The starting design is a 64-residue minibinder that lays two helices across a mostly looped surface of its target, an MmcQ/YjbR family DNA-binding protein from Enterococcus diestrammenae. All structures and binding effects described here are computed, not measured.

Target sequence: MLQRAVVSEYISTNFGTSEDFLFEKHPSFGVFRHPISGKWFGVLMEIPRRKLYVSEADDEDIVILNVKINPELGEILRNKPGIYAAYHMNKQHWVSLDLSQLSELSEVVQLVEDSFKLTR

Starting binder: MLTKREQGIQQKKAVHKFGSAFQENLEDALADPSVSEEDKKTFIKIVDDIFSVLDAFEDVLGVH

Predicted starting complex, target first:
């Protein structure tokens, strides 16, 4: 599975920003803000599996990365393994990437780059 | 008339849409230099509380 720290370091190093931990009651929610616009282009969260997987008996926490998408591509993206309608975010403009179903950083790079461009 | 499963799905969708609107408002407020730091902290707390309430509400309504 792709580790949270690997994704966080990639985004911080390549996009000139750092993870903001804004929420006292949700301390695992880390927000990446575009350095020019201040808009959110990535949100790392640790959530129970049941929040993404409707019929799960095991409710271990997973790490997701929320990114902005072009809404015209939403159905295509959500049909890919490990990509779901966004948790807590606008489902037309965001998707959630389940890092437990990914093995390599290269699987998220294009989506993060696209999200950064969309948030300028 | 909706089944209980369909009603639960519609209720979850409505709750989620409500929560995402508050998140979007927070995002805009944090990017707005005219919003005071005190007001930004207040919006963060409100959205943090809303996330907690929605998580609990979703758990209760997920069967209905």

The binder's first helix runs past the target's Lys39, Trp40 and His88 to Lys91. Its second helix covers target residues Leu22 to His26 and reaches Arg50 and Lys51. Each step alters the current lead, initially this design, and is judged against it.

With D48S+F51N, the binder is predicted to bind far less tightly. Its Asp48 had hydrogen-bonded to the target's His26 and the backbone of Glu24 and Lys25, while its Phe51 lay against target Phe23, Phe29 and His88. No reliable pose emerges, and either the lost carboxylate or the lost ring could be responsible.

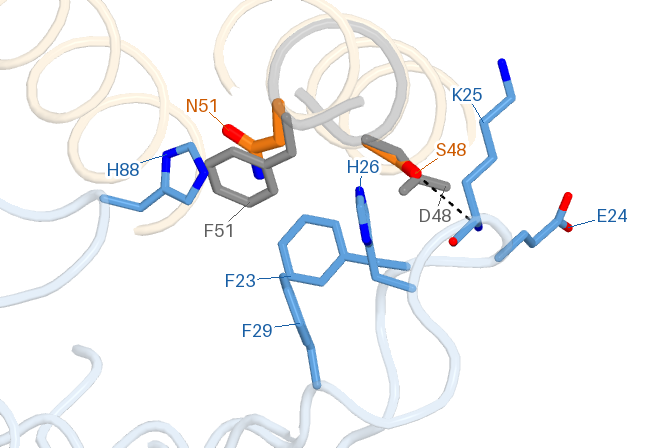
D48S+F51N near target Phe23, Lys25, His26 and His88, with old side chains gray, new ones orange and target residues blue. Dashes in these pictures mark polar contacts in a single prediction; the discussion ignores those that don't recur across predictions.

Following L26I+D48N+S52Y, predicted binding is much weaker. The binder's Leu26 had rested against target Phe23 and Trp40. Isoleucine changes that shape, asparagine removes a charge, and tyrosine adds bulk beside target Lys25 and His26. The pose is too uncertain to separate these effects.

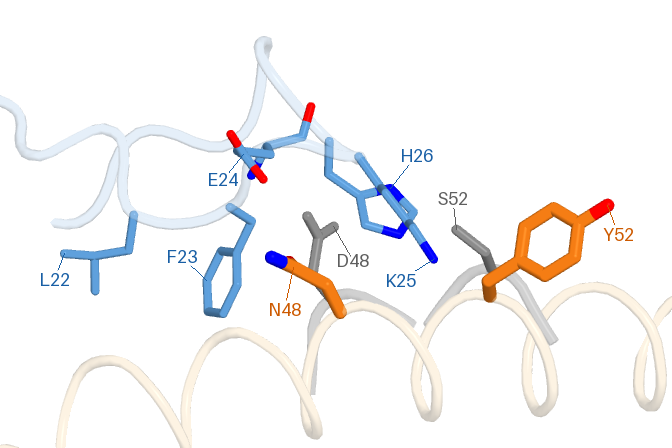
D48N+S52Y beside target residues Leu22 to His26.

For L26F+S52A+D55N, the model expects binding to fall sharply. The binder's Asp55 had hydrogen-bonded to target Tyr87 and His88. Neutralizing it or enlarging binder Leu26 may disturb the fit, but again the complex cannot be placed with confidence.

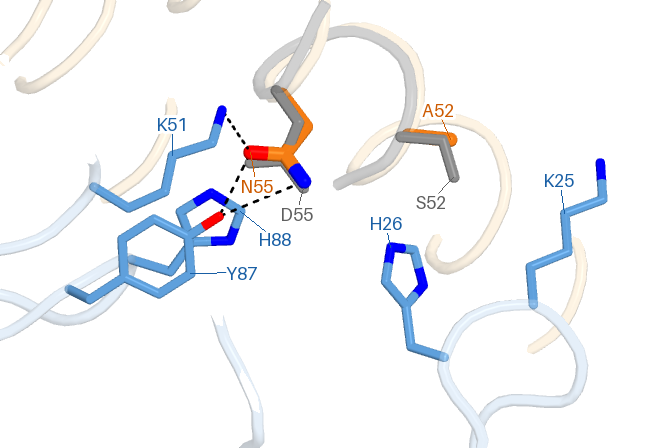
D55N+S52A with target His26, Lys51, Tyr87 and His88.

With F43L+H64N, the modelled complex seems more tightly bound, and this becomes the current lead. Neither binder position touches the target consistently before or after, so the contacts leave the gain unexplained.

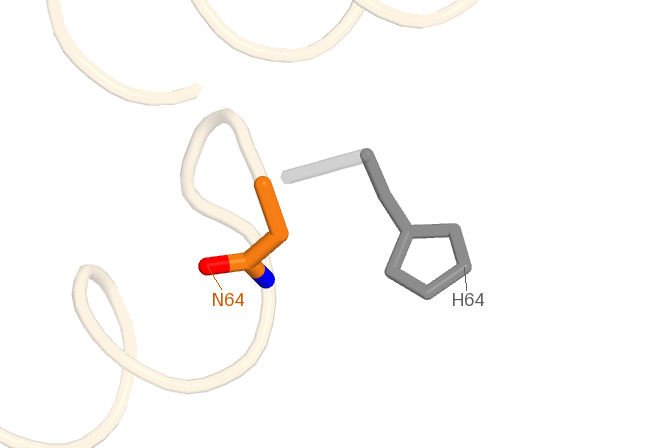
H64N, with the old binder laid onto the new pose and no target residue near enough to draw.

With R5I+F51K, the binder is expected to hold the target far less tightly. Position 5 stays clear of the interface. The binder's new Lys51 hydrogen-bonds to target His88 but loses Phe29, and a charged chain is probably a poor replacement for a ring among aromatic neighbours.

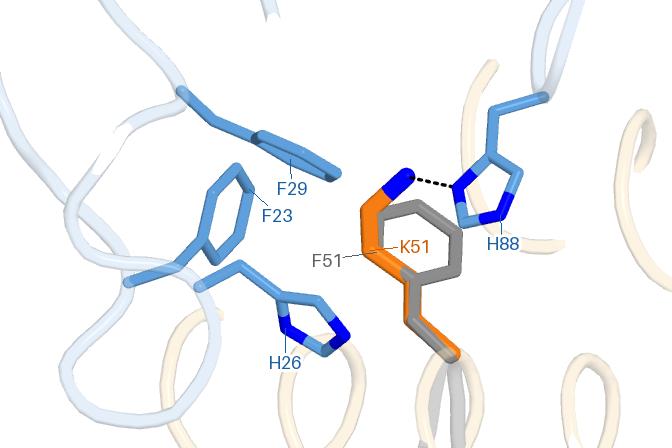
F51K among target Phe23, His26, Phe29 and His88.

Following L26M+D48E, the binder is predicted to bind more weakly. Its Met26 keeps target Trp40 but loses Phe23. Its Glu48 retains the backbone hydrogen bonds but not the one to target His26, suggesting that an extra methylene misplaces the carboxylate.

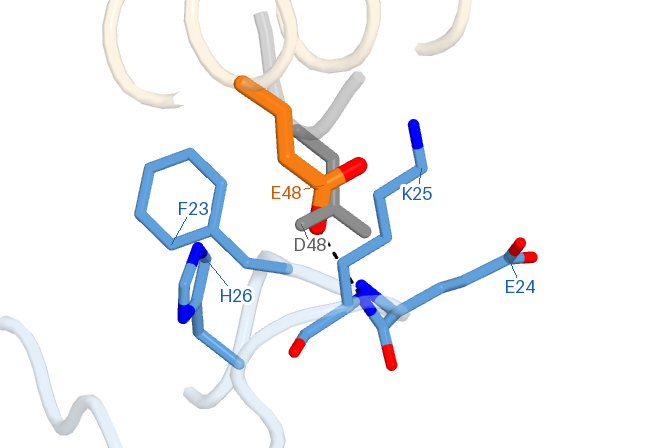
D48E beside target Phe23, Glu24, Lys25 and His26.

For K12M+E27I+D28R, the model expects binding to fall. Binder position 12 makes no lasting contact. Isoleucine at 27 cannot keep glutamate's hydrogen bond to the target's Trp40 backbone or its salt bridge to Lys68. Arginine at 28 trades a salt bridge with target Lys39 for likely repulsion from Lys68.

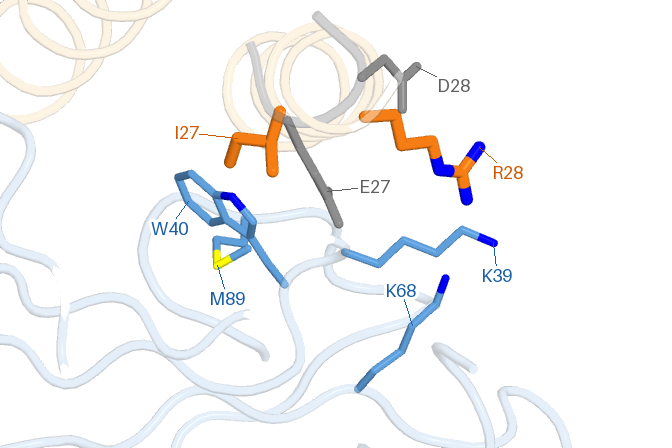
E27I+D28R near target Lys39, Trp40 and Lys68.

With H16Q+E27Q, the predicted complex seems far more tightly bound, and both substitutions join the lead. The binder's Gln16 hydrogen-bonds to the backbone of target His88 and Met89, where histidine had only leaned on Lys91 in the preceding lead. Its Gln27 gives up the Lys68 salt bridge but keeps the Trp40 backbone bond. Amides seem well suited to these exposed peptide groups, though neither substitution is tested alone.

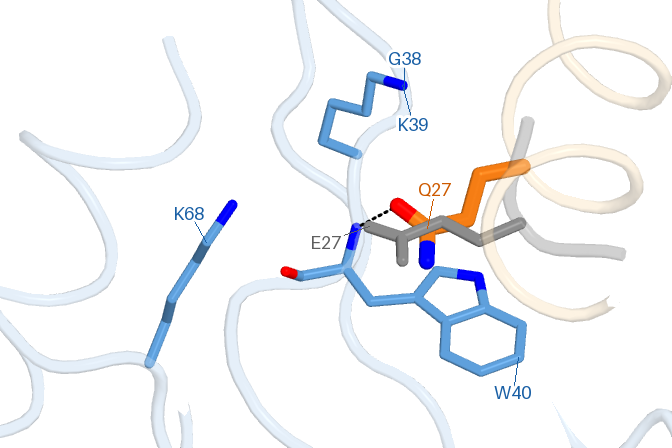
E27Q with target Gly38, Lys39, Trp40 and Lys68.

With Q27K+L30F, the binder appears in the model to bind much less tightly. Its Phe30 gains contact with target Leu22 and Arg33, but its Lys27 loses the Trp40 backbone bond and contact with Lys39. A positive charge is plausibly unwelcome near the target's lysines.

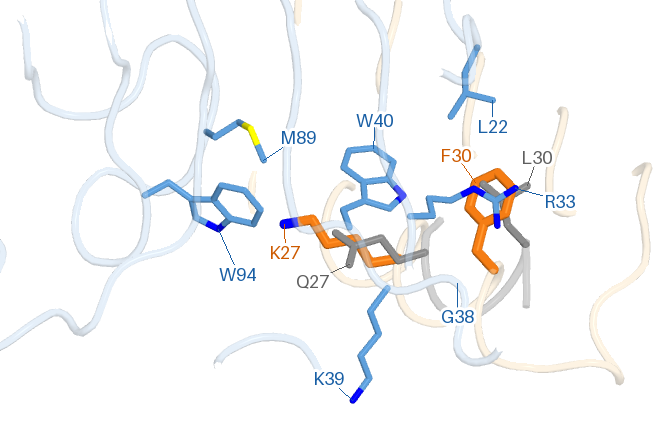
Q27K+L30F near target Leu22, Arg33, Lys39 and Trp40.

Following Q16M+Q23M, computed binding is far weaker. The binder's Met16 touches target Tyr87, and its Met23 nestles against Phe23, Trp40 and Met89. Both positions lose their hydrogen bonds to the target's His88 backbone, and the added nonpolar contact apparently cannot compensate.

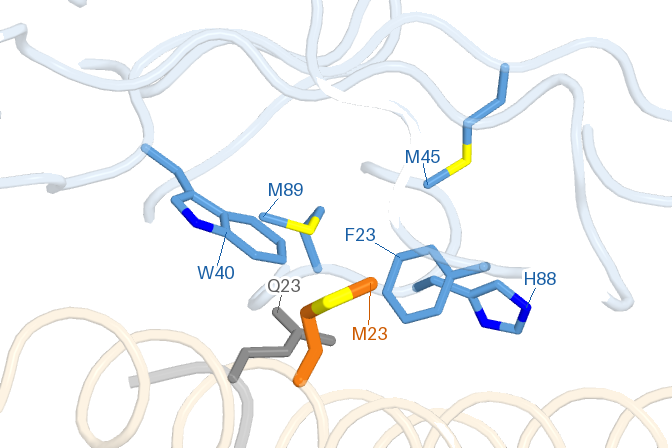
Q23M among target Phe23, Trp40, His88 and Met89.

For L26Q+F51E, the model expects a steep fall in binding. The binder's Gln26 lets go of target Phe23 and Trp40, and its Glu51 also loses Phe23 despite hydrogen-bonding to His88. Together they probably strip nonpolar cover from the middle of the interface.

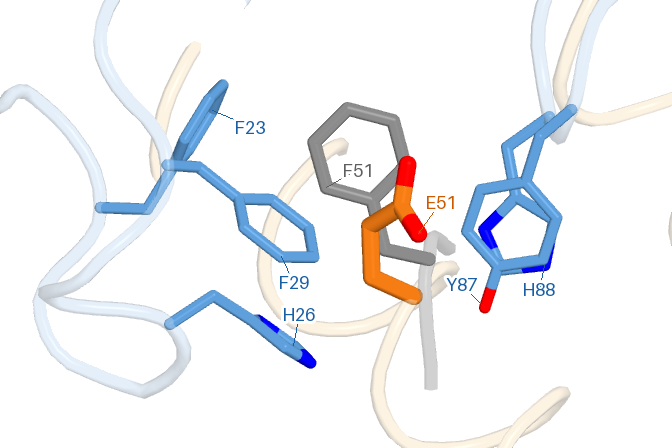
F51E with target Phe23, His26, Phe29 and His88.

With L30A+E58Y, the modelled complex seems much more loosely bound. The binder's Glu58 had formed a salt bridge with target Lys51 and hydrogen bonds with Tyr87 and His88. Tyrosine abandons these to lie along Arg50 and Lys51, bonding to the Arg50 backbone. Shortening binder Leu30 removes only a glancing contact with target Leu22.

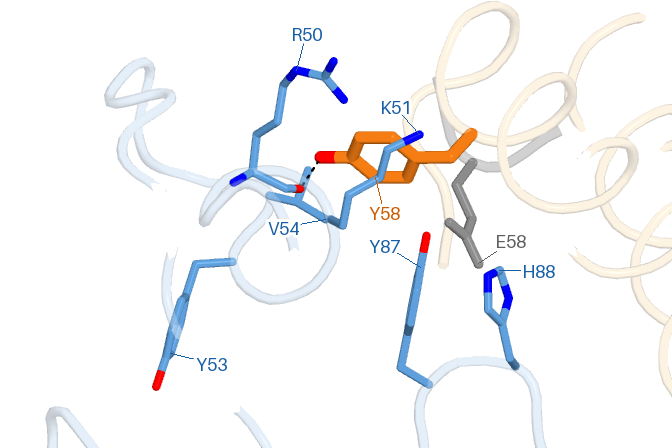
E58Y near target Arg50, Lys51, Tyr87 and His88.

With L30V+D48E, the binder is predicted to bind far less tightly. Its Glu48 again misses target His26, and its Phe51 and Asp55 also lose touch with that residue. Binder position 30 only grazes the target, but β-branched valine suits helices less well than leucine and may contribute.

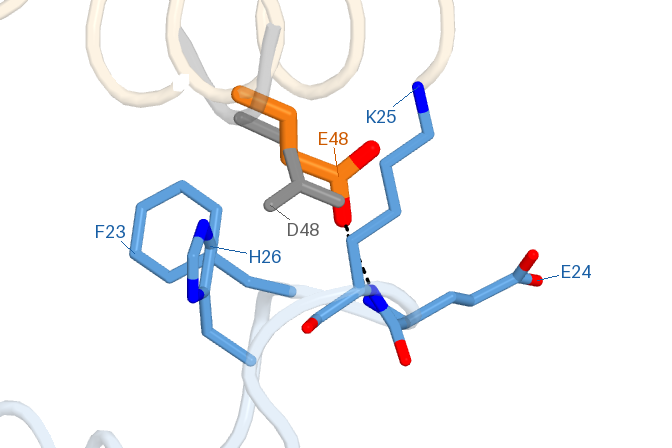
D48E against target residues Phe23 to His26.

Following Q10R+S20N+S52A, predicted binding is stronger, and all three substitutions enter the lead. The binder's Asn20 keeps serine's hydrogen bond to the target's Asn90 backbone and also fits against that residue. Binder Arg10 lies off the interface and Ala52 merely brushes it, although both may stabilize their helices. The credit cannot be divided.

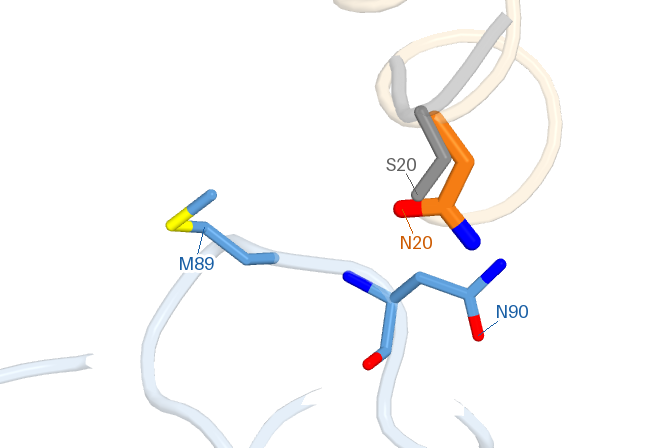
S20N beside target Met89 and Asn90.

For N20Q+A31D, the model expects binding to decline. The binder's Asp31 gains a salt bridge with target Arg33. However, its Gln20 bonds to the side chain of target Asn90 instead of the backbone, and its Gln16 loses hold of His88. The longer amide may shift this part of the helix.

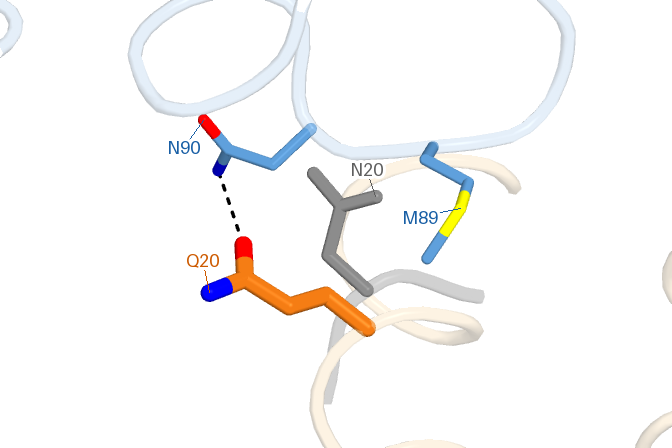
N20Q next to target Met89 and Asn90.

With F51Y+E58Y, the predicted complex seems more loosely bound. The binder's Tyr51 keeps most of phenylalanine's aromatic neighbours but loses target His26. Its Tyr58 again forfeits glutamate's bonds to target Lys51, Tyr87 and His88, a plausible common cause in both steps that include it.

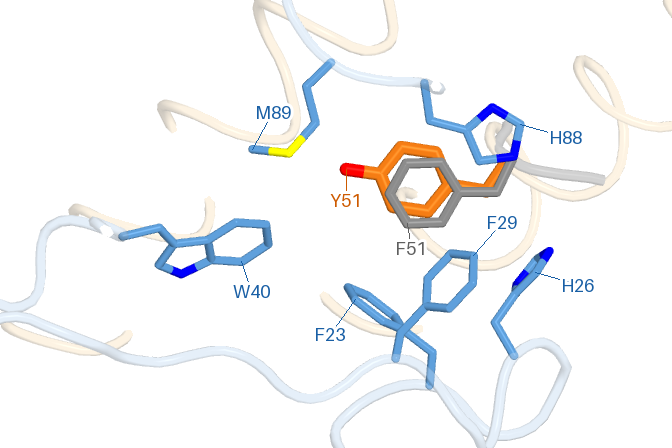
F51Y among target Phe23, His26, Phe29 and His88.

The best design overall carries Q10R+H16Q+S20N+E27Q+F43L+S52A+H64N. It has a confidently modelled interface and is predicted to bind far better than the start.

Final binder: MLTKREQGIRQKKAVQKFGNAFQENLQDALADPSVSEEDKKTLIKIVDDIFAVLDAFEDVLGVN

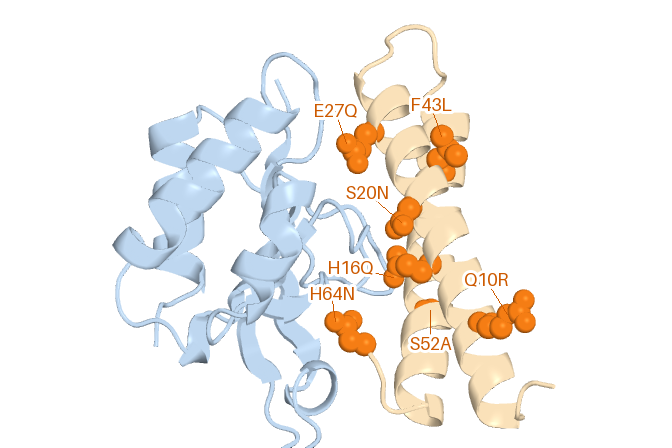
The whole final complex, with the target pale blue, the binder pale orange and side chains that differ from the start as orange spheres.

The predictions favor a nonpolar centre with a closely fitted polar rim, although every substitution is made in combination. At the centre, the binder's Leu26, Ile44, Val47 and Phe51 cover target Phe23, with Leu26 also reaching Trp40. Along the first helix, amides meet the target's backbone: Gln16 and Gln23 at His88, Asn20 at Asn90, and Gln27 at Trp40. The terminal Asn64 reaches target Ala85, Tyr87 and Lys91 in the final model.

On the second helix, the predictions favor acids. The binder's Asp48 spans the target's Glu24 to His26 loop, Asp55 and Glu58 engage Tyr87 and His88, and Asp49, Glu58 and Asp59 pair with the target's Lys25, Arg50 and Lys51. They argue against polar or charged replacements for binder Leu26 and Phe51, altering the length or charge of Asp48, tyrosine at 58, positive charge at 27 or 28, and trading backbone hydrogen bonds for extra nonpolar contact.